Designing a minibinder against a HicB-like antitoxin

The target was the HicB-like antitoxin of toxin-antitoxin system domain-containing protein from Campylobacterales.

Target sequence: MKKNLDYYMNLDYEIIVKKVKPEDGAGWFAYYKDFKGVMGDGESADEALQSAQEAFKAFVTVMLESKESIAEPNEADKSLRINISMPERLVKKIDDFIAPLHLTRSAFLQKVAMKEIGA

Starting binder sequence: MKGLSKKDLGLVVLVMKSNPRGFKRFLKENNIDEKDLTIEQAIELIKKIQSDPKYRAPGHDDQAEKDLKKALKILKKALAQ

The two are predicted to dock like this:
């Protein structure tokens, strides 16, 4: 199966939509939970969602043209916040690795853990 | 936009699509039709997004800052040609 623009646009990525506080400019804000810098806004929740999806379309287009890998969705489930401690050099290596992928630390660690567990 | 590779144009489009209120505000303030946006105008827009919170998305993060810097560099290079 070739993984083209339509493939990624139809994957079940988690998109967060939030109402923006008046002191922060009001309106609505949306972003892709697993990615950094892929976001949108609008005067309604629906408009913000559509805006974020247009940004994602542009993101996927750039990544495909660059022949860069695009992380697929992590399993949707309730989030549990945890506190961890890691060597600073390792955190930096992780951040350097995920930056060009626009991937969050959380999304990256989830994928690595799932791969190691065999899921 | 003329003189940009597909990859470079895609990054510029990503930056603009991620800051839609800023983009719409800029077009309205300068009476620009979106399809007629020039490289010089795109540079001005990106500088506005970098300097004025009214032009950027509420969730502006460090990756957005990096993407803005890359897009600005791309556009300045294209203008110099």
């Amino acid at each position: 199966m070739k993984k083209n623009l339509d493939y990624y646009m139809n994957l079940d990525y988690e998109i967060i939509v939030k109402k923006v506080k008046p002191e922060d400019g009001a309106g609505w804000f949306a972003y892709y939970k697993d990615f950094k810098g892929v976001m949108g806004d609008g005067e309604s929740a629906d408009e913000a969602l559509q805006s974020a999806q247009e940004a994602f379309k542009a993101f996927v287009t750039v990544m495909l043209e660059s022949k860069e890998s695009i992380a697929e969705p992590n399993e949707a489930d309730k989030s549990l916040r945890i506190n961890i401690s890691m060597p600073e050099r390792l955190v930096k290596k992780i951040d350097d690795f995920i930056a060009p992928l626009h991937l969050t630390r959380s999304a990256f660690l989830q994928k690595v853990a799932m791969k190691e567990i065999g899921a | 936009m003329k003189g940009l590779s597909k990859k470079d144009l895609g990054l510029v489009v990503l930056v603009m699509k991620s800051n839609p209120r800023g983009f719409k505000r800029f077009l309205k303030e300068n009476n620009i039709d979106e399809k007629d946006l020039t490289i010089e105008q795109a540079i001005e827009l990106i500088k506005k997004i970098q300097s004025d919170p009214k032009y950027r998305a509420p969730g502006h993060d460090d990756q957005a800052e990096k993407d803005l810097k890359k897009a600005l560099k791309i556009l300045k290079k294209a203008l110099a040609q």

All structures and binding effects described here were predicted by computation, and none was measured.

Variant 1. The change P20→E replaced a proline in the binder's second helix that lay against target G40 and D41. Once it was introduced, the design was predicted to become a far tighter binder. E20 formed a backbone hydrogen bond to D41 and touched target S51, although it sat near the like charge of target E54. Binder K6 and K7 also gained contacts. Proline has no backbone NH to donate, so supplying one probably helped. This variant became the running best.

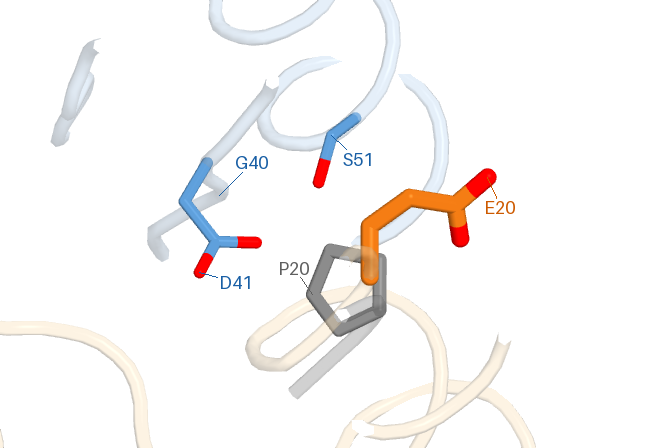
P20→E beside target G40, D41 and S51, with the old side chain in gray, the new one in orange and target residues in blue. Dashes in these pictures mark polar contacts in a single prediction; some don't hold up in repeat predictions, and the text doesn't count them.

Variant 2. G10→A added a methyl group in the first helix, where glycine had grazed target A58 and V62. Scoring the change suggested essentially unchanged binding. A10 met target T61, while binder D61 lost contact with target K36. The methyl apparently fitted without adding much, and it was not kept.

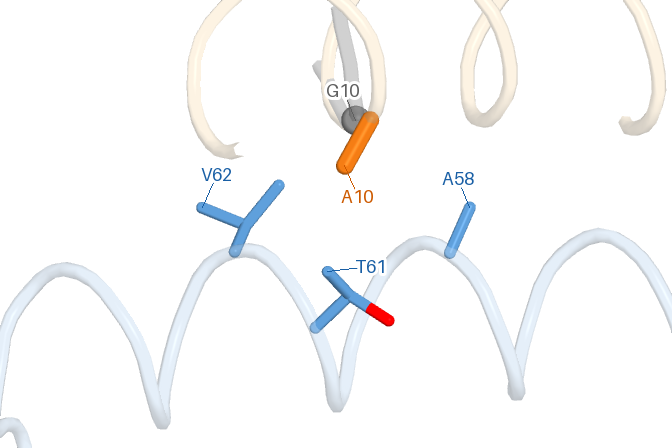
G10→A with target A58, T61 and V62.

Variant 3. E20→G removed the side chain that touched target S51 near E54. Carrying this change, the binder formed a predicted interaction that roughly matched that of the running best. G20 retained the backbone hydrogen bond to target D41, suggesting that the earlier gain came from removing proline more than from adding glutamate. E20 stayed.

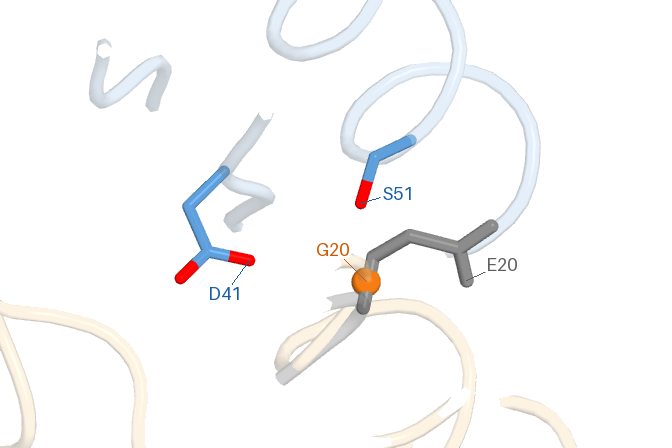
E20→G with target D41 and S51.

Variant 4. N19→H altered a loop residue that only brushed target D41. With histidine introduced, the modelled binder was neither appreciably tighter nor weaker. H19 made faint contact with target M39 and D41. Elsewhere, binder R21 reached target E43, and binder S18 lost its hydrogen bond to the target G37 backbone. Position 19 seemed too peripheral to matter, and asparagine remained.

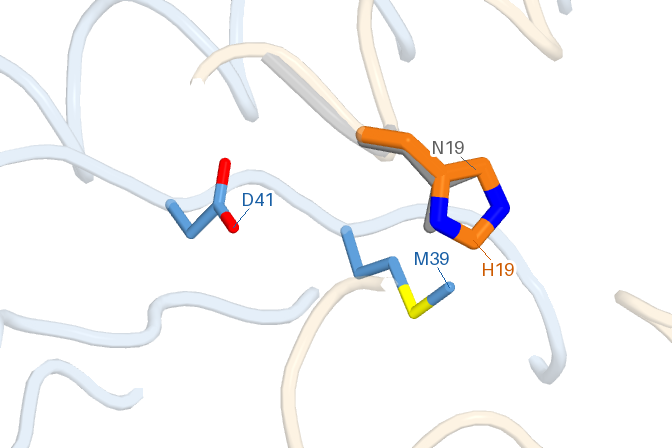
N19→H with target M39 and D41.

Variant 5. G59→K placed a long side chain in the loop before the fourth helix, where glycine had skimmed target F29 and M39. Scoring pointed to about the same binding. K59 rested on F29 and binder H60 on M39, but the bond from S18 to target G37 disappeared. The gains may have been small or offset, and the change was dropped.

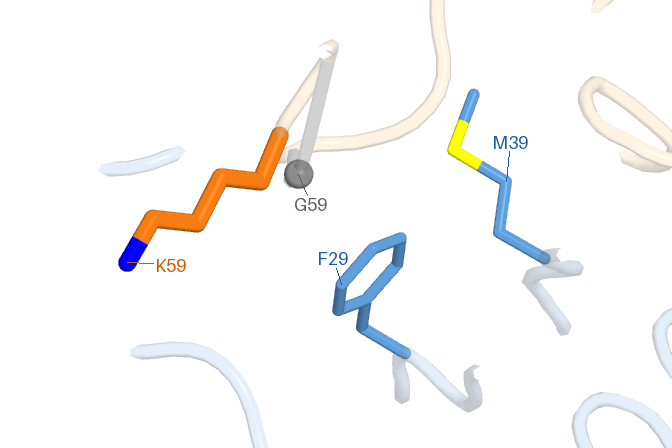
G59→K with target F29 and M39.

Variant 6. A57→N put a polar group in the same loop, in place of an alanine touching target F29 and M39. The computed interaction was comparable to that of the running best. N57 lay against M39 and target D41 and hydrogen-bonded to the target G40 backbone, while the F29 contact and the bond from S18 to G37 were lost. This looked like an even exchange, and A57 was retained.

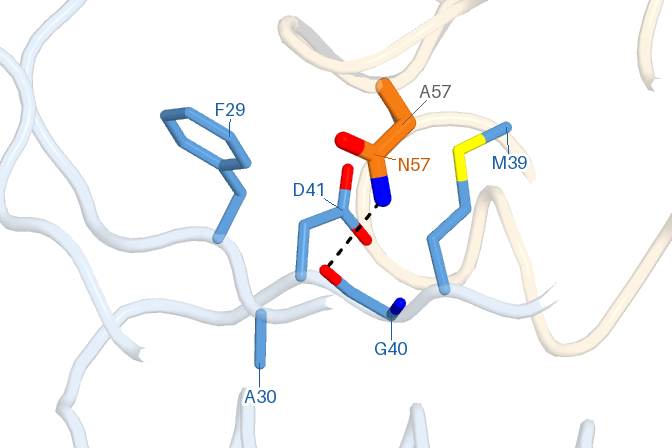
A57→N with target F29, M39, G40 and D41.

Variant 7. Q41→E introduced a negative charge in the binder's third helix, at a residue with no persistent target contact. Once it was in place, predicted binding was neither stronger nor weaker. The glutamate also stayed clear of the target, which probably explained the indifference. The running best stood.

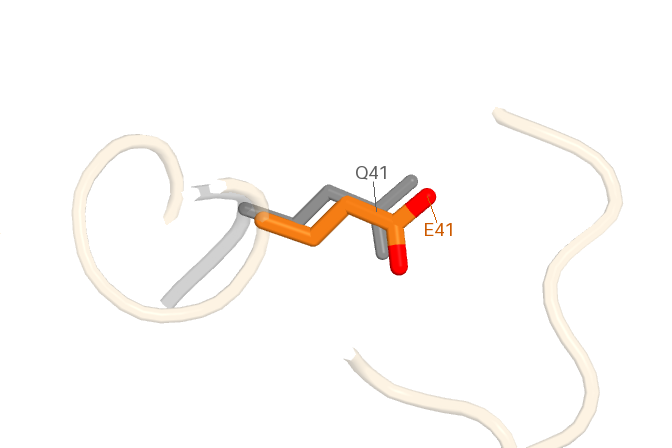
Q41→E, with no target residue near enough to be drawn.

Variant 8. E20→S shortened the residue that touched target S51 and bonded through its backbone to target D41. Scoring this change suggested no real difference in binding. Like glycine, serine gave up the S51 contact but kept the hydrogen bond, again implying that the main chain mattered most. It was not adopted.

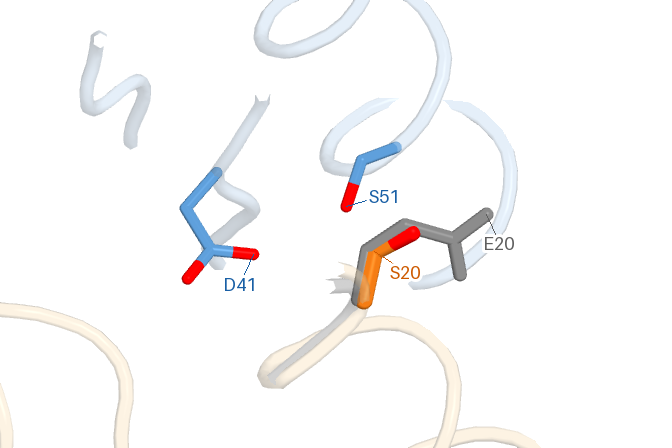
E20→S with target D41 and S51.

Variant 9. E20→Q neutralized the side chain lying against target S51 and close to E54. Carrying glutamine, the binder was expected to hold the target about as well as the running best did. Q20 preserved the S51 contact and the backbone bond to target D41, and also bonded to the D41 backbone. Neither this addition nor relief of the charge repulsion seemed to count for much, so E20 remained.

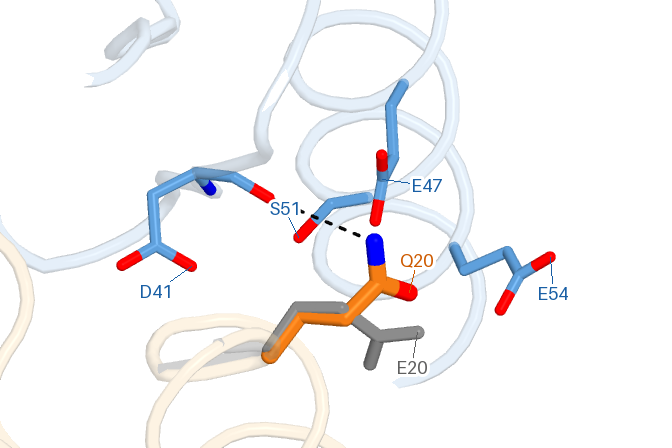
E20→Q with target D41, E47, S51 and E54.

Variant 10. H60→E replaced a loop histidine that had only glancing contact with target M39. After the change, the binder was predicted to be no tighter and no weaker. E60 had no lasting target contact, binder A57 left M39, and S18 lost its bond to target G37, while R21 reached target E43. The histidine apparently contributed little, though it stayed in the running best.

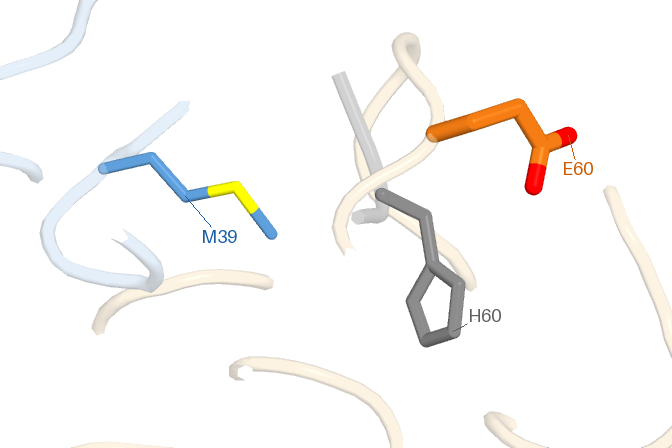
H60→E with target M39.

Variant 11. P58→V exchanged a loop proline nestled against target V20, F29 and D41. Scoring indicated similar binding. Valine still touched V20 and F29 but not D41. Binder R21 lost its salt bridge with D41, and S18 its bond to target G37. A compact nonpolar side chain of either kind seemed sufficient here, and P58 was kept.

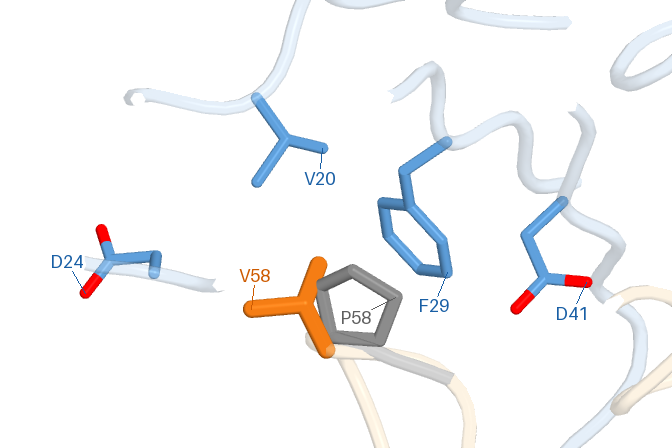
P58→V with target V20, F29 and D41.

Variant 12. K17→L changed a first-helix lysine that lay along target E54 and A55, formed a salt bridge with E54 and bonded through its backbone to target S51. Carrying leucine, the binder made a predicted interaction far weaker than that of the running best. L17 maintained the packing and the backbone bond but could not form the salt bridge. Binder E20 gained a hydrogen bond to S51, and K7 lost contact with target V62. The missing positive charge was the likely cause, perhaps also because it had offset the closeness of E20 to E54. The change was rejected.

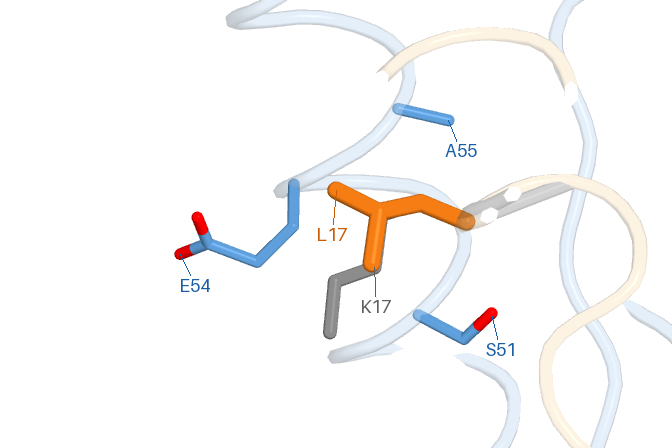
K17→L with target S51, E54 and A55.

Variant 13. D61→N removed the charge from a loop residue that touched target K36 and hydrogen-bonded to the target G37 backbone. Once it was introduced, the design became a tighter binder in the predictions. N61 still touched K36 but lost the hydrogen bond, and binder Q63 lost contact with G37. These contacts did not explain the gain, although a neutral amide might be easier than a carboxylate to shield from water. This variant, carrying E20 and N61, became the running best.

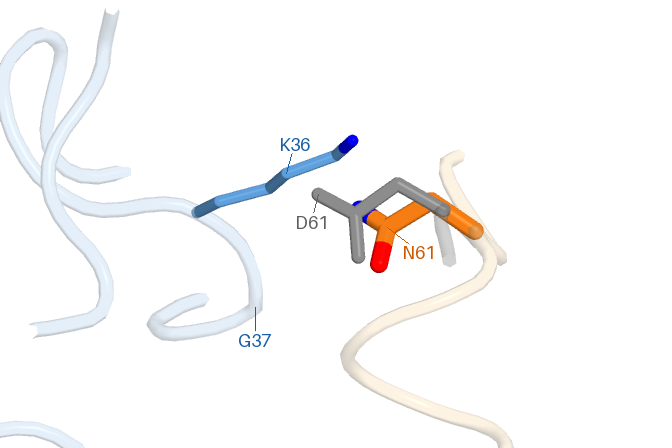
D61→N with target K36 and G37.

Variant 14. N19→H was tried again, now alongside N61, at the loop position that grazed target D41. Scoring suggested much the same binding. Histidine again only brushed target M39 and D41, this time with no shifts elsewhere, which supported a marginal role for the position. N19 stayed.

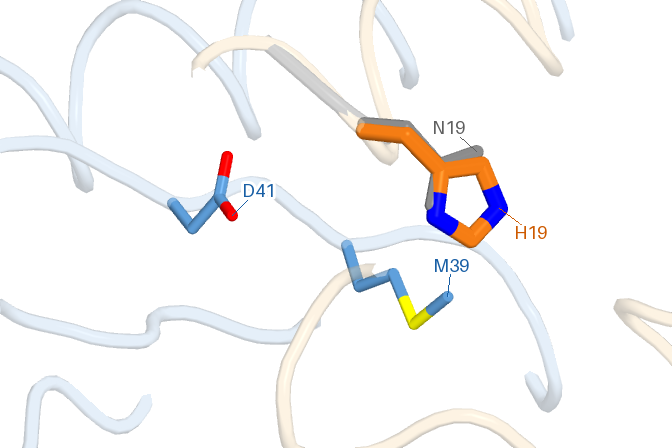
N19→H with target M39 and D41, in the design carrying N61.

Variant 15. S18→Y put an aromatic ring in the first helix, where serine sat against target M39 and hydrogen-bonded to the backbones of G37 and M39. Carrying tyrosine, the binder had a far weaker predicted interaction than the running best. It could not be placed reliably on the target, so its new contacts were unknown. The ring was probably too large for a site so near the target backbone, and it was discarded.

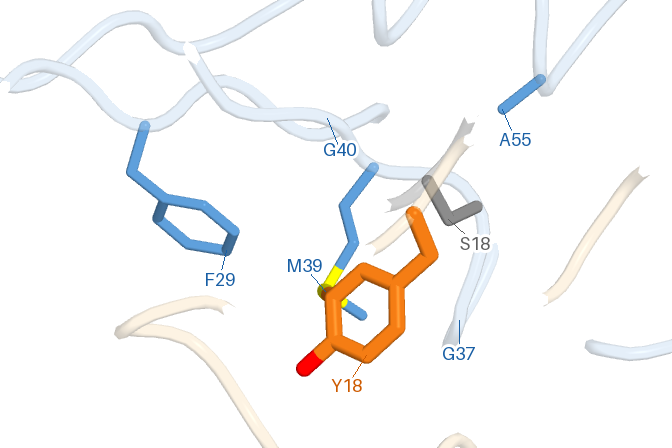
S18→Y with target F29, G37, M39, G40 and A55.

Variant 16. S18→L substituted a branched nonpolar side chain for the same serine, with its bonds to target G37 and M39. With leucine introduced, the design was predicted to be a much weaker binder. Again no trustworthy bound arrangement emerged. Earlier variants had lost the G37 bond without penalty, so crowding, possibly with loss of the M39 bond, was the likelier explanation for both replacements. S18 was retained.

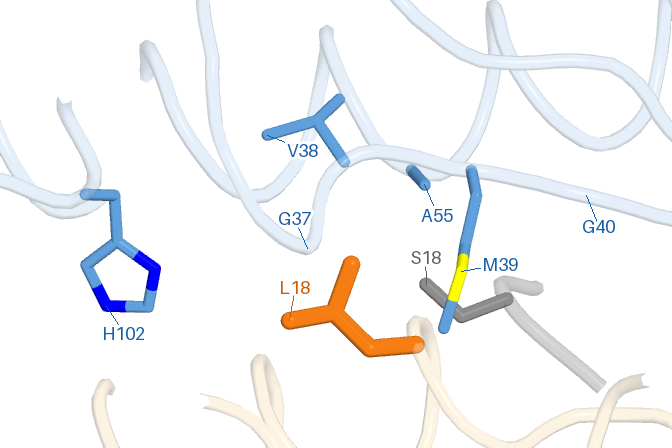
S18→L with target G37, V38, M39, G40 and A55.

The best design overall was variant 13, carrying P20→E + D61→N. It was predicted to bind far better than the starting design, and its interface was modelled with confidence.

Final binder sequence: MKGLSKKDLGLVVLVMKSNERGFKRFLKENNIDEKDLTIEQAIELIKKIQSDPKYRAPGHNDQAEKDLKKALKILKKALAQ

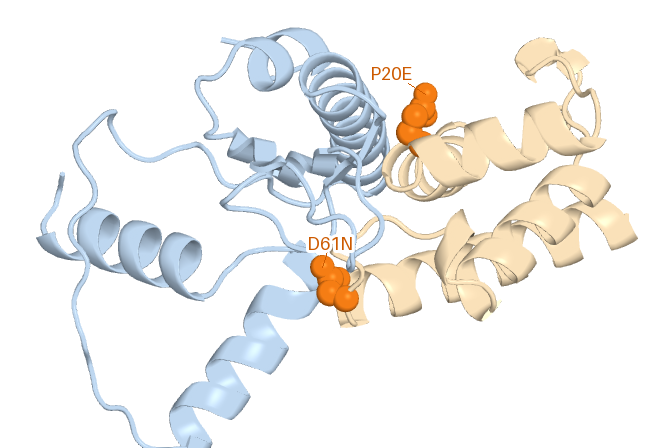
The final complex, with the target in pale blue, the binder in pale orange and the side chains from P20→E + D61→N as orange spheres.

For this target, the predictions favored a binder with a positive side chain at position 17 to pair with target E54, a small hydrogen-bonding serine at 18 against the target G37 and M39 backbone, and a free backbone NH at 20 for target D41. Glutamate, glutamine, serine and glycine all served at 20. Asparagine was preferred to aspartate at 61, and either proline or valine suited target V20 and F29 from position 58. The changes tried at 10, 19, 41, 57, 59 and 60 made little difference.

The rest of the modelled interface was never varied. Nonpolar binder V13 and L14 covered target A55, A58 and F59, with K6 and K7 farther along that helix. Binder R21 paired with target D41 and E43, K24 with target E47, and D62 with target K36, while Q63 and D67 met target H102. The predictions argued most clearly against proline at 20, trading the charge at 17 for a nonpolar side chain, and bulk at 18.